Student: The target is the HPF/RaiA family ribosome-associated protein from Brevundimonas sp.

Target sequence: MEILINTSNAVDGTGGFADAMKATARSRLSRFADRLTRVELHFSDHSAQREVGNDKRCAVEARLAGGDPITVTDEAETLDGAASGALSKMTTALERHIGKSTNRKGH

Starting minibinder: SEEDLYLTEEDIREFRRLAREAAREAARRGEELFEFEFRGFRFVADTEGFLRNPEMQRFMLNILLRQYRRRARERAAAAQ

Co-folded model of the target and the binder:
């Protein structure tokens, strides 16, 4: 599973932030690692001059092996929060998508 | 095919229509997440966040545009 971090104009995506987000994504998606070829996180900052509101965004694009990508988006007050929310929603989407195409047998 | 490589204005209108319809249907069902598929690309988002926030709608369109550009690059690379 290859993990890529992309940032927009208002987000500094270099150094420790990118490394931390790769580690977080790898940890959160680890149980899907054999089903995913690429995971890409896209960050942007839409801070209008407001202090209130969820102005940080993250999109997680996950490409299934031999399949089409699934993209999840979320927003929060922090970049970490947006990533956490988007990754959480991605695990839900992957469980539903993969669960429909797999067999469940005993324990 | 040619429609897999670029988006027309009609395609963008259809994308927005499908996204809004899926989000409205999810809202009617009380579902936290909605999803839809457009030309092999699947999208999932927070239902109320999408409906309330035109910036989220624009963000999702920008992601589709990146996916089309990637598809075109992948096809060019496979042809070599």
């Amino acid at each position: 599973m290859e993990i890529l971090i992309n940032t927009s104009n208002a987000v500094d995506g270099t150094g420790g932030f990118a490394d931390a987000m790769k580690a977080t994504a790898r940890s959160r998606l680890s149980r899907f690692a054999d089903r995913l070829t690429r995971v890409e996180l896209h960050f942007s900052d839409h801070s209008a001059q407001r202090e209130v509101g969820n102005d940080k965004r993250c999109a997680v694009e996950a490409r299934l092996a031999g399949g089409d990508p699934i993209t999840v988006t979320d927003e929060a007050e922090t970049l970490d929060g947006a990533a956490s929310g988007a990754l959480s929603k991605m695990t839900t989407a992957l469980e539903r998508h993969i669960g429909k195409s797999t067999n469940r047998k005993g324990h | 095919s040619e429609e897999d490589l670029y988006l027309t204005e009609e395609d963008i209108r259809e994308f927005r229509r499908l996204a809004r319809e899926a989000a409205r249907e999810a809202a009617r069902r009380g579902e936290e997440l909605f999803e839809f598929e457009f030309r092999g690309f699947r999208f999932v988002a927070d239902t109320e966040g999408f409906l309330r926030n035109p910036e989220m709608q624009r963000f999702m369109l920008n992601i589709l545009l990146r996916q089309y550009r990637r598809r075109a690059r992948e096809r060019a690379a496979a042809a070599q």

Tutor: All structures and effects described here come from computer predictions, not from measurements.

Student: The first replacement is E35D, in the binder's first strand. E35 has no consistent contact with the target. What happens?

Tutor: It is predicted to be severely damaging, and the model cannot place the mutant reliably. Aspartate keeps the charge and is only a little shorter, so the contacts don't explain this.

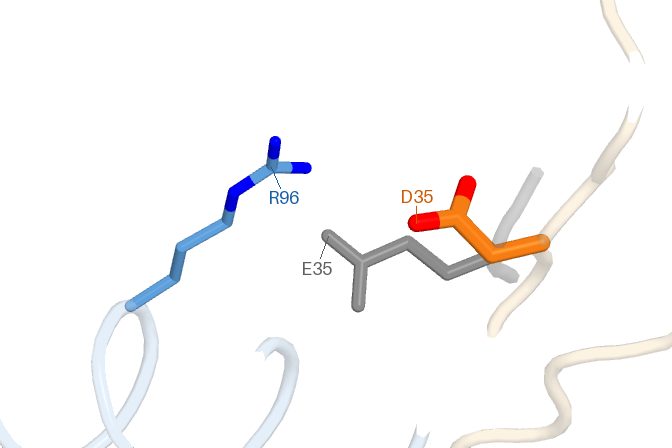
E35D near target R96, with the old side chain in gray, the new one in orange and target residues in blue. Throughout, dashed lines are the polar contacts of just the one model drawn; the discussion ignores those that don't recur across predictions.

Student: What about G40Y? This binder loop glycine just brushes target D68 and P69.

Tutor: The mutant is less likely to bind, by the model, and its position becomes uncertain. The loop may need glycine's flexibility or lack room for a ring.

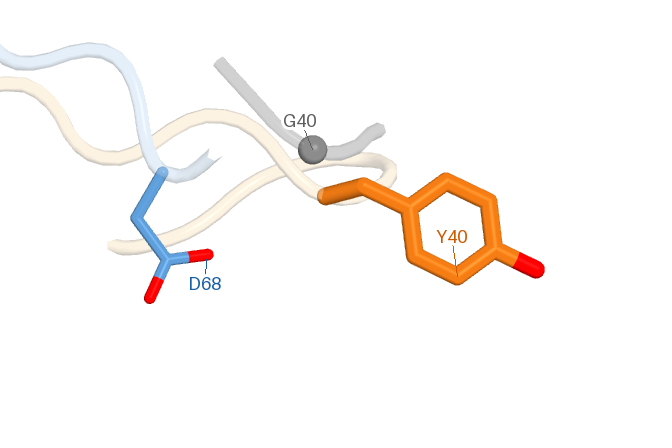
G40Y with target D68.

Student: Q67, in the binder's third helix, hydrogen bonds to target E61 and T71 and lies against E61. How does Q67W fare?

Tutor: It is predicted to bind more weakly, with no dependable docking. A bulky indole probably cannot reproduce the amide's hydrogen bonds.

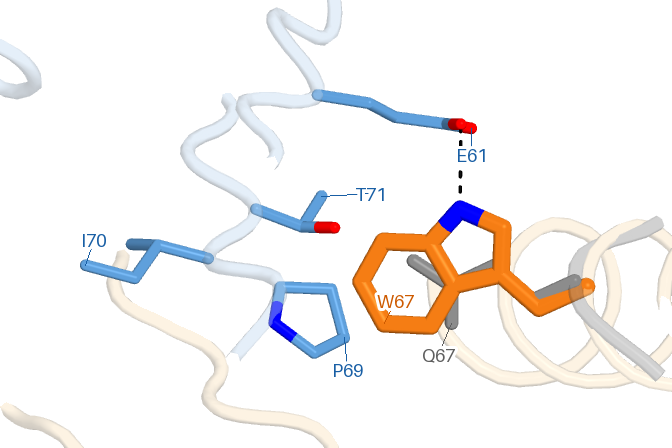
Q67W with target E61, P69, I70 and T71.

Student: In the binder's second strand, V44 makes backbone hydrogen bonds with target T71 and T73 and rests on V72. And V44L?

Tutor: That is predicted to be damaging, and no clear complex emerges. Valine's branching suits a strand, so leucine may weaken the pairing or fit poorly against V72.

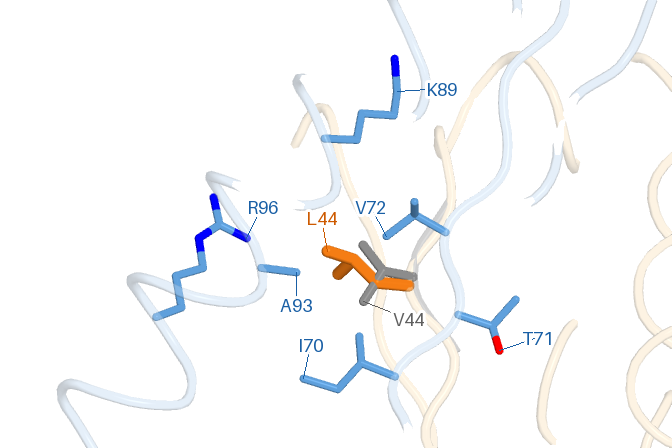
V44L with target I70, T71, V72, K89, A93 and R96.

Student: Its neighbor F43 lies against target T71. What does F43L do?

Tutor: Weaker binding is predicted, and the model is unsure where the binder sits. The smaller leucine may cover T71 less well or give the binder's own core less support.

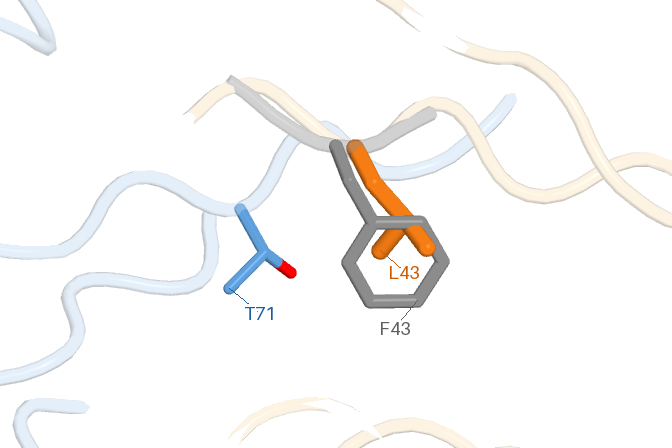
F43L with target T71.

Student: R66, in the binder's third helix, leans on target H42. What about R66S?

Tutor: It is predicted to be tolerated. Serine only grazes H42, which suggests that this contact contributes little.

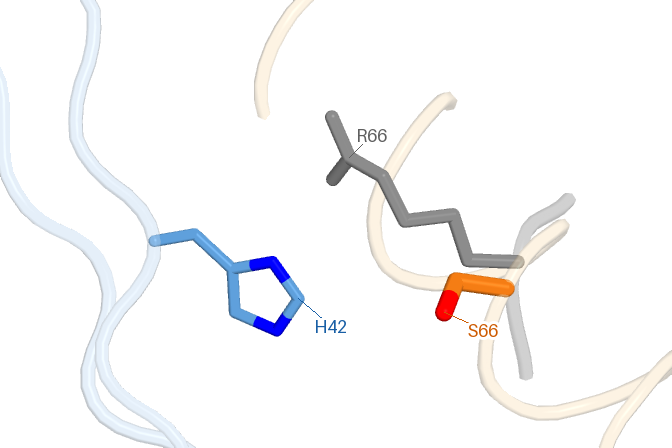
R66S with target H42.

Student: Back at the binder glycine beside target D68 and P69, how does G40L do?

Tutor: By the model it is far less likely to bind, and it finds no convincing placement. Both tyrosine and leucine are unfavorable, so this loop probably needs glycine's small size or backbone freedom.

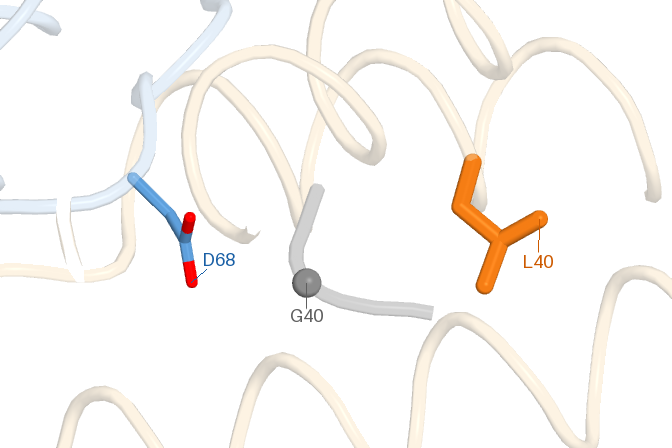
G40L, laid onto the parent sequence's pose, with target D68.

Student: E37, in the binder's first strand, makes no regular target contact. And E37N?

Tutor: Predicted binding is about unchanged. Asparagine comes just within reach of target D68, apparently too lightly to matter.

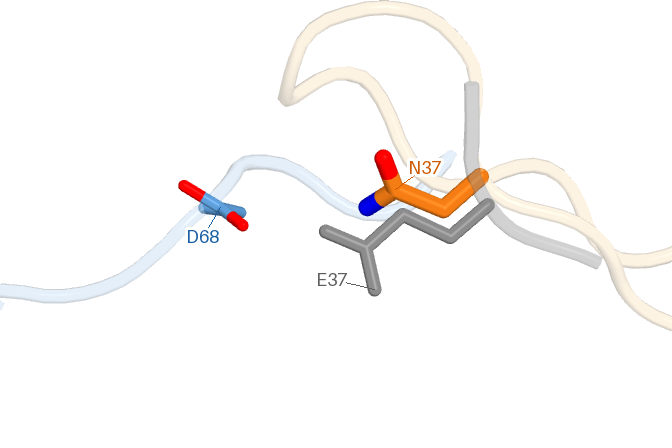
E37N with target D68.

Student: F59, in the binder's third helix, covers target R57, C58, A59 and T73. What comes of F59V?

Tutor: The replacement is predicted to be damaging, leaving the docking unresolved. Valine probably cannot span that patch of the target's sheet, and it is also less suited to a helix.

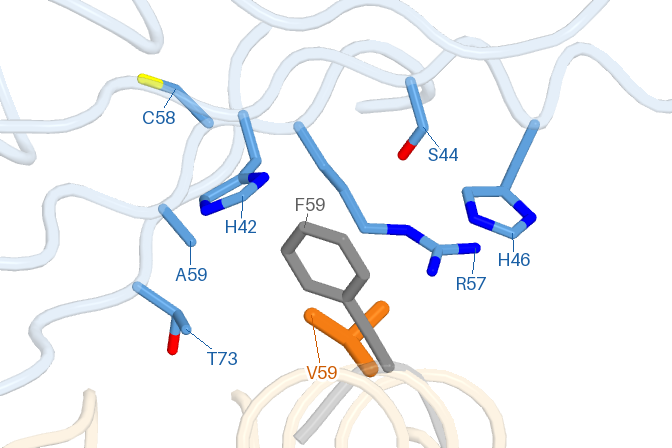
F59V, laid onto the parent sequence's pose, with target H42, S44, H46, R57, C58, A59 and T73.

Student: One turn along, binder I63 sits on target A59 and T71. What about I63H?

Tutor: It is about as likely to bind, by the model, but in a different pose. Histidine hydrogen bonds to the backbone of target G67 and touches P69, so this says little about how it would suit the original site. The parent sequence stays.

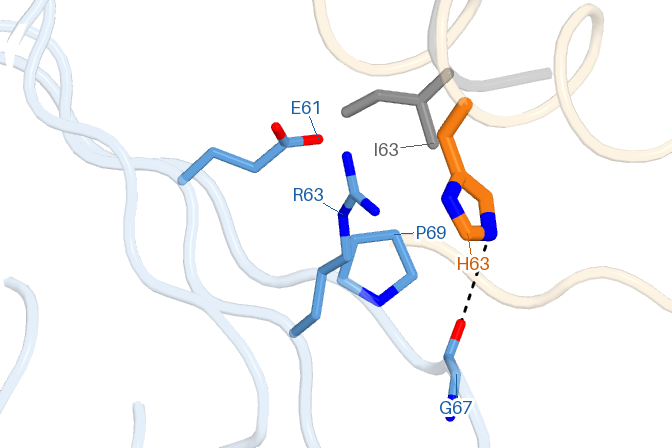
I63H, with the old binder laid onto the new pose, and target E61, R63, G67 and P69.

Student: What does E35A do, at the binder strand position with no consistent target contact?

Tutor: The mutant is predicted to bind more weakly, and its placement is unreliable. As with aspartate, no lost contact accounts for it, though glutamate's reach may matter.

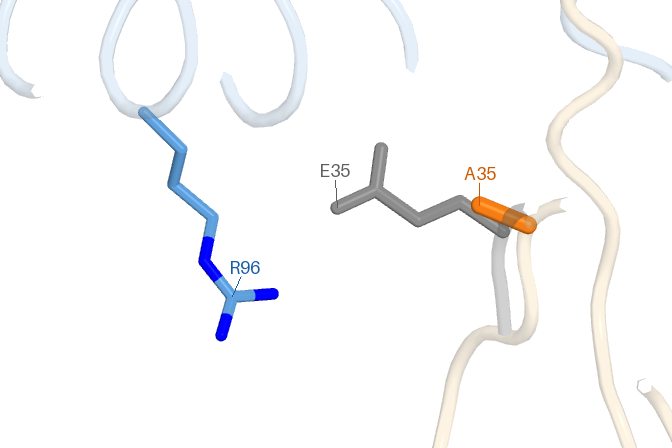
E35A with target R96.

Student: G49, in the binder's second helix, has no lasting target contact either. How does G49R fare?

Tutor: It is predicted to be highly advantageous and becomes the parent sequence. Arginine hydrogen bonds to the backbone of target E75 and lies against that residue, while binder I63 loses its contact with target T71. A long, positive side chain plausibly suits the acidic stretch at D74 and E75, and replacing glycine may also steady the helix.

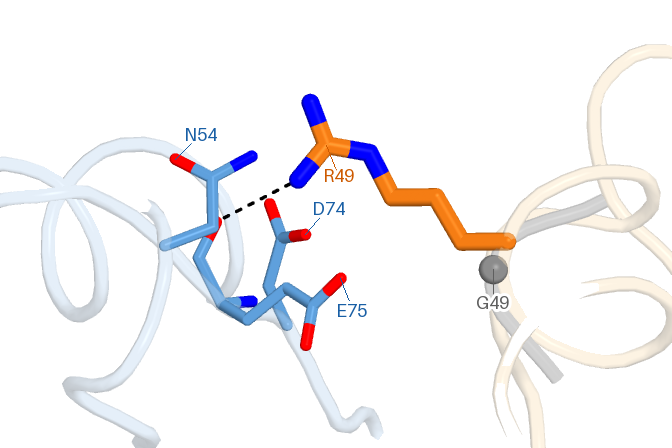
G49R with target N54, D74 and E75.

Student: On that new parent sequence, what about Q67E? The binder's glutamine hydrogen bonds to target E61 and T71.

Tutor: Much weaker binding is predicted. Glutamate forms a salt bridge with target R63 but sits close to the negative E61. Repulsion and the lost hydrogen bonds probably outweigh the new bridge. Like tryptophan, it cannot stand in for the neutral amide.

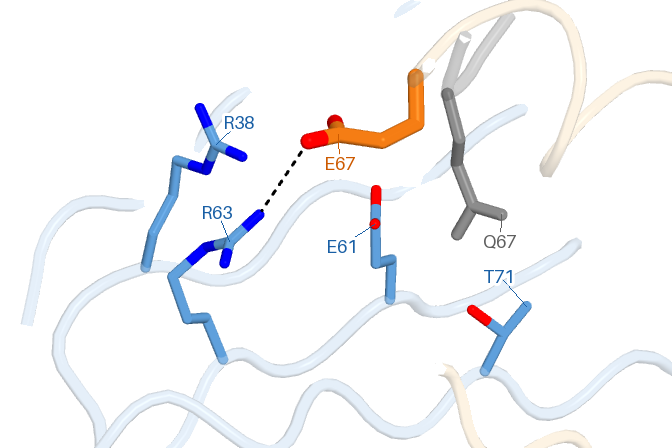
Q67E with target R38, E61, R63 and T71.

Student: R42, in the binder's second strand, pairs through its backbone with target P69 and T71 and touches I70 and H97. And R42I?

Tutor: This mutant is predicted to bind more tightly, so it is the next parent sequence. Isoleucine keeps those contacts and adds target D68. Elsewhere, binder E35 now rests on target H97, and binder R49 stops packing against target E75. A branched, hydrophobic side chain likely favors the strand and fits well against I70.

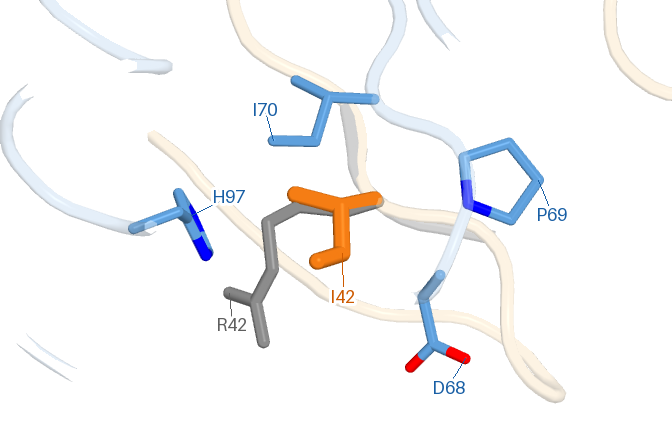
R42I with target D68, P69, I70 and H97.

Student: Binder E35 now hydrogen bonds to target H97 as well as resting on it. What does E35I do?

Tutor: It is far less likely to bind, by the model, which settles on no clear arrangement. Isoleucine cannot make that hydrogen bond. Since aspartate and alanine are also unfavorable, the position may need both length and a carboxylate.

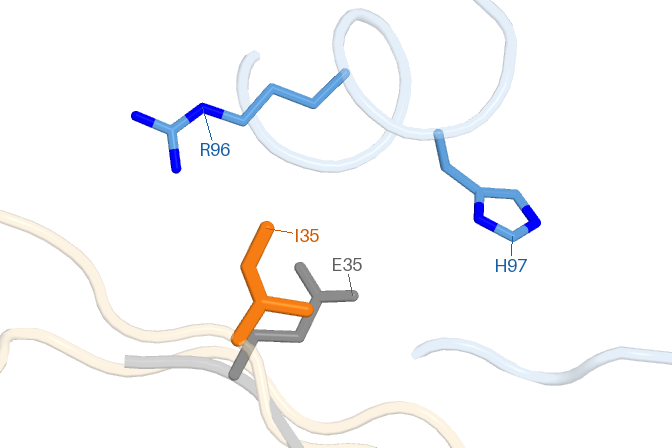
E35I with target R96 and H97.

Student: D46, in the binder's second strand, only skims target T73 and K89. How about D46E?

Tutor: The model predicts it to be tolerated, with no real gain, so it is not kept. Glutamate comes near the like charge of target D74, seemingly at little cost.

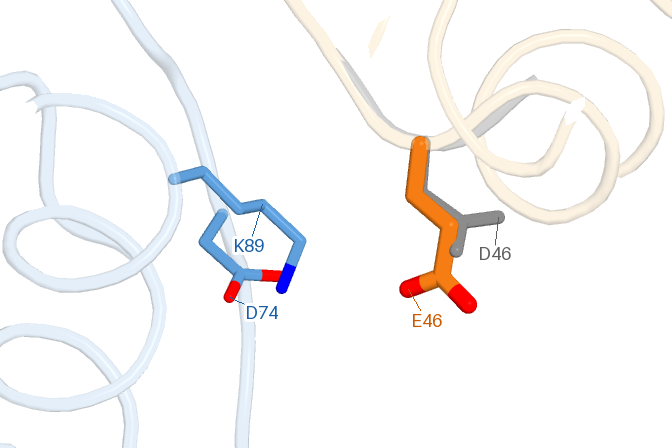
D46E with target D74 and K89.

Student: M56, in the binder's third helix, lies across target R57, T73, D74 and E75. What happens with M56S?

Tutor: It is predicted to be advantageous and is carried forward. Serine gives up that packing and hydrogen bonds to target E75, while binder N53 loses its own bond to E75. A small hydroxyl may suit this charged patch better than a long, greasy side chain.

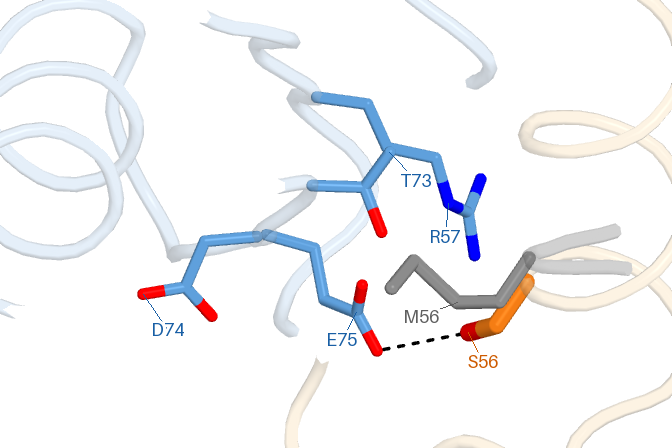
M56S with target R57, T73, D74 and E75.

Student: Which design is best overall?

Tutor: G49R+R42I+M56S, which has a confidently modelled interface and is predicted to bind much more tightly than the starting design.

Final sequence: SEEDLYLTEEDIREFRRLAREAAREAARRGEELFEFEFRGFIFVADTERFLRNPESQRFMLNILLRQYRRRARERAAAAQ

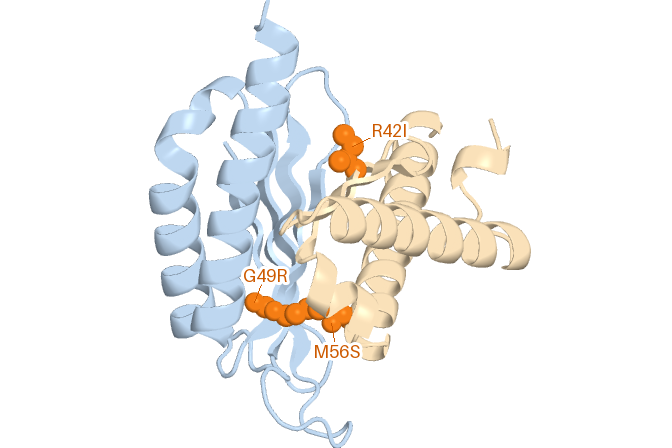
The final complex, with the target in pale blue, the binder in pale orange and the side chains that differ from the start as orange spheres.

Student: So what does this target want from a binder?

Tutor: The predictions favor a strand that pairs with the target's backbone at P69, T71 and T73. On the binder, that strand carries branched hydrophobic residues at 42 and 44 and phenylalanine at 43, with glycine at 40 in the preceding loop.

They also favor a helix across the target's sheet, with binder F59 covering target R57, C58, A59 and T73, and the neutral binder Q67 bonding to target E61 and T71. Target D74 and E75 are best met by arginine at binder position 49, which in the final design forms a salt bridge with D74, and by a small hydroxyl at 56. Glutamate is preferred at binder position 35, where it ends up bridging to target R96 and hydrogen bonding to H97.

Binder positions 37, 46 and 66 accept the replacements tried. The predictions argue against bulk at 40, leucine at 43 or 44, a small side chain at 59, a large ring or negative charge at 67, and giving up the glutamate at 35.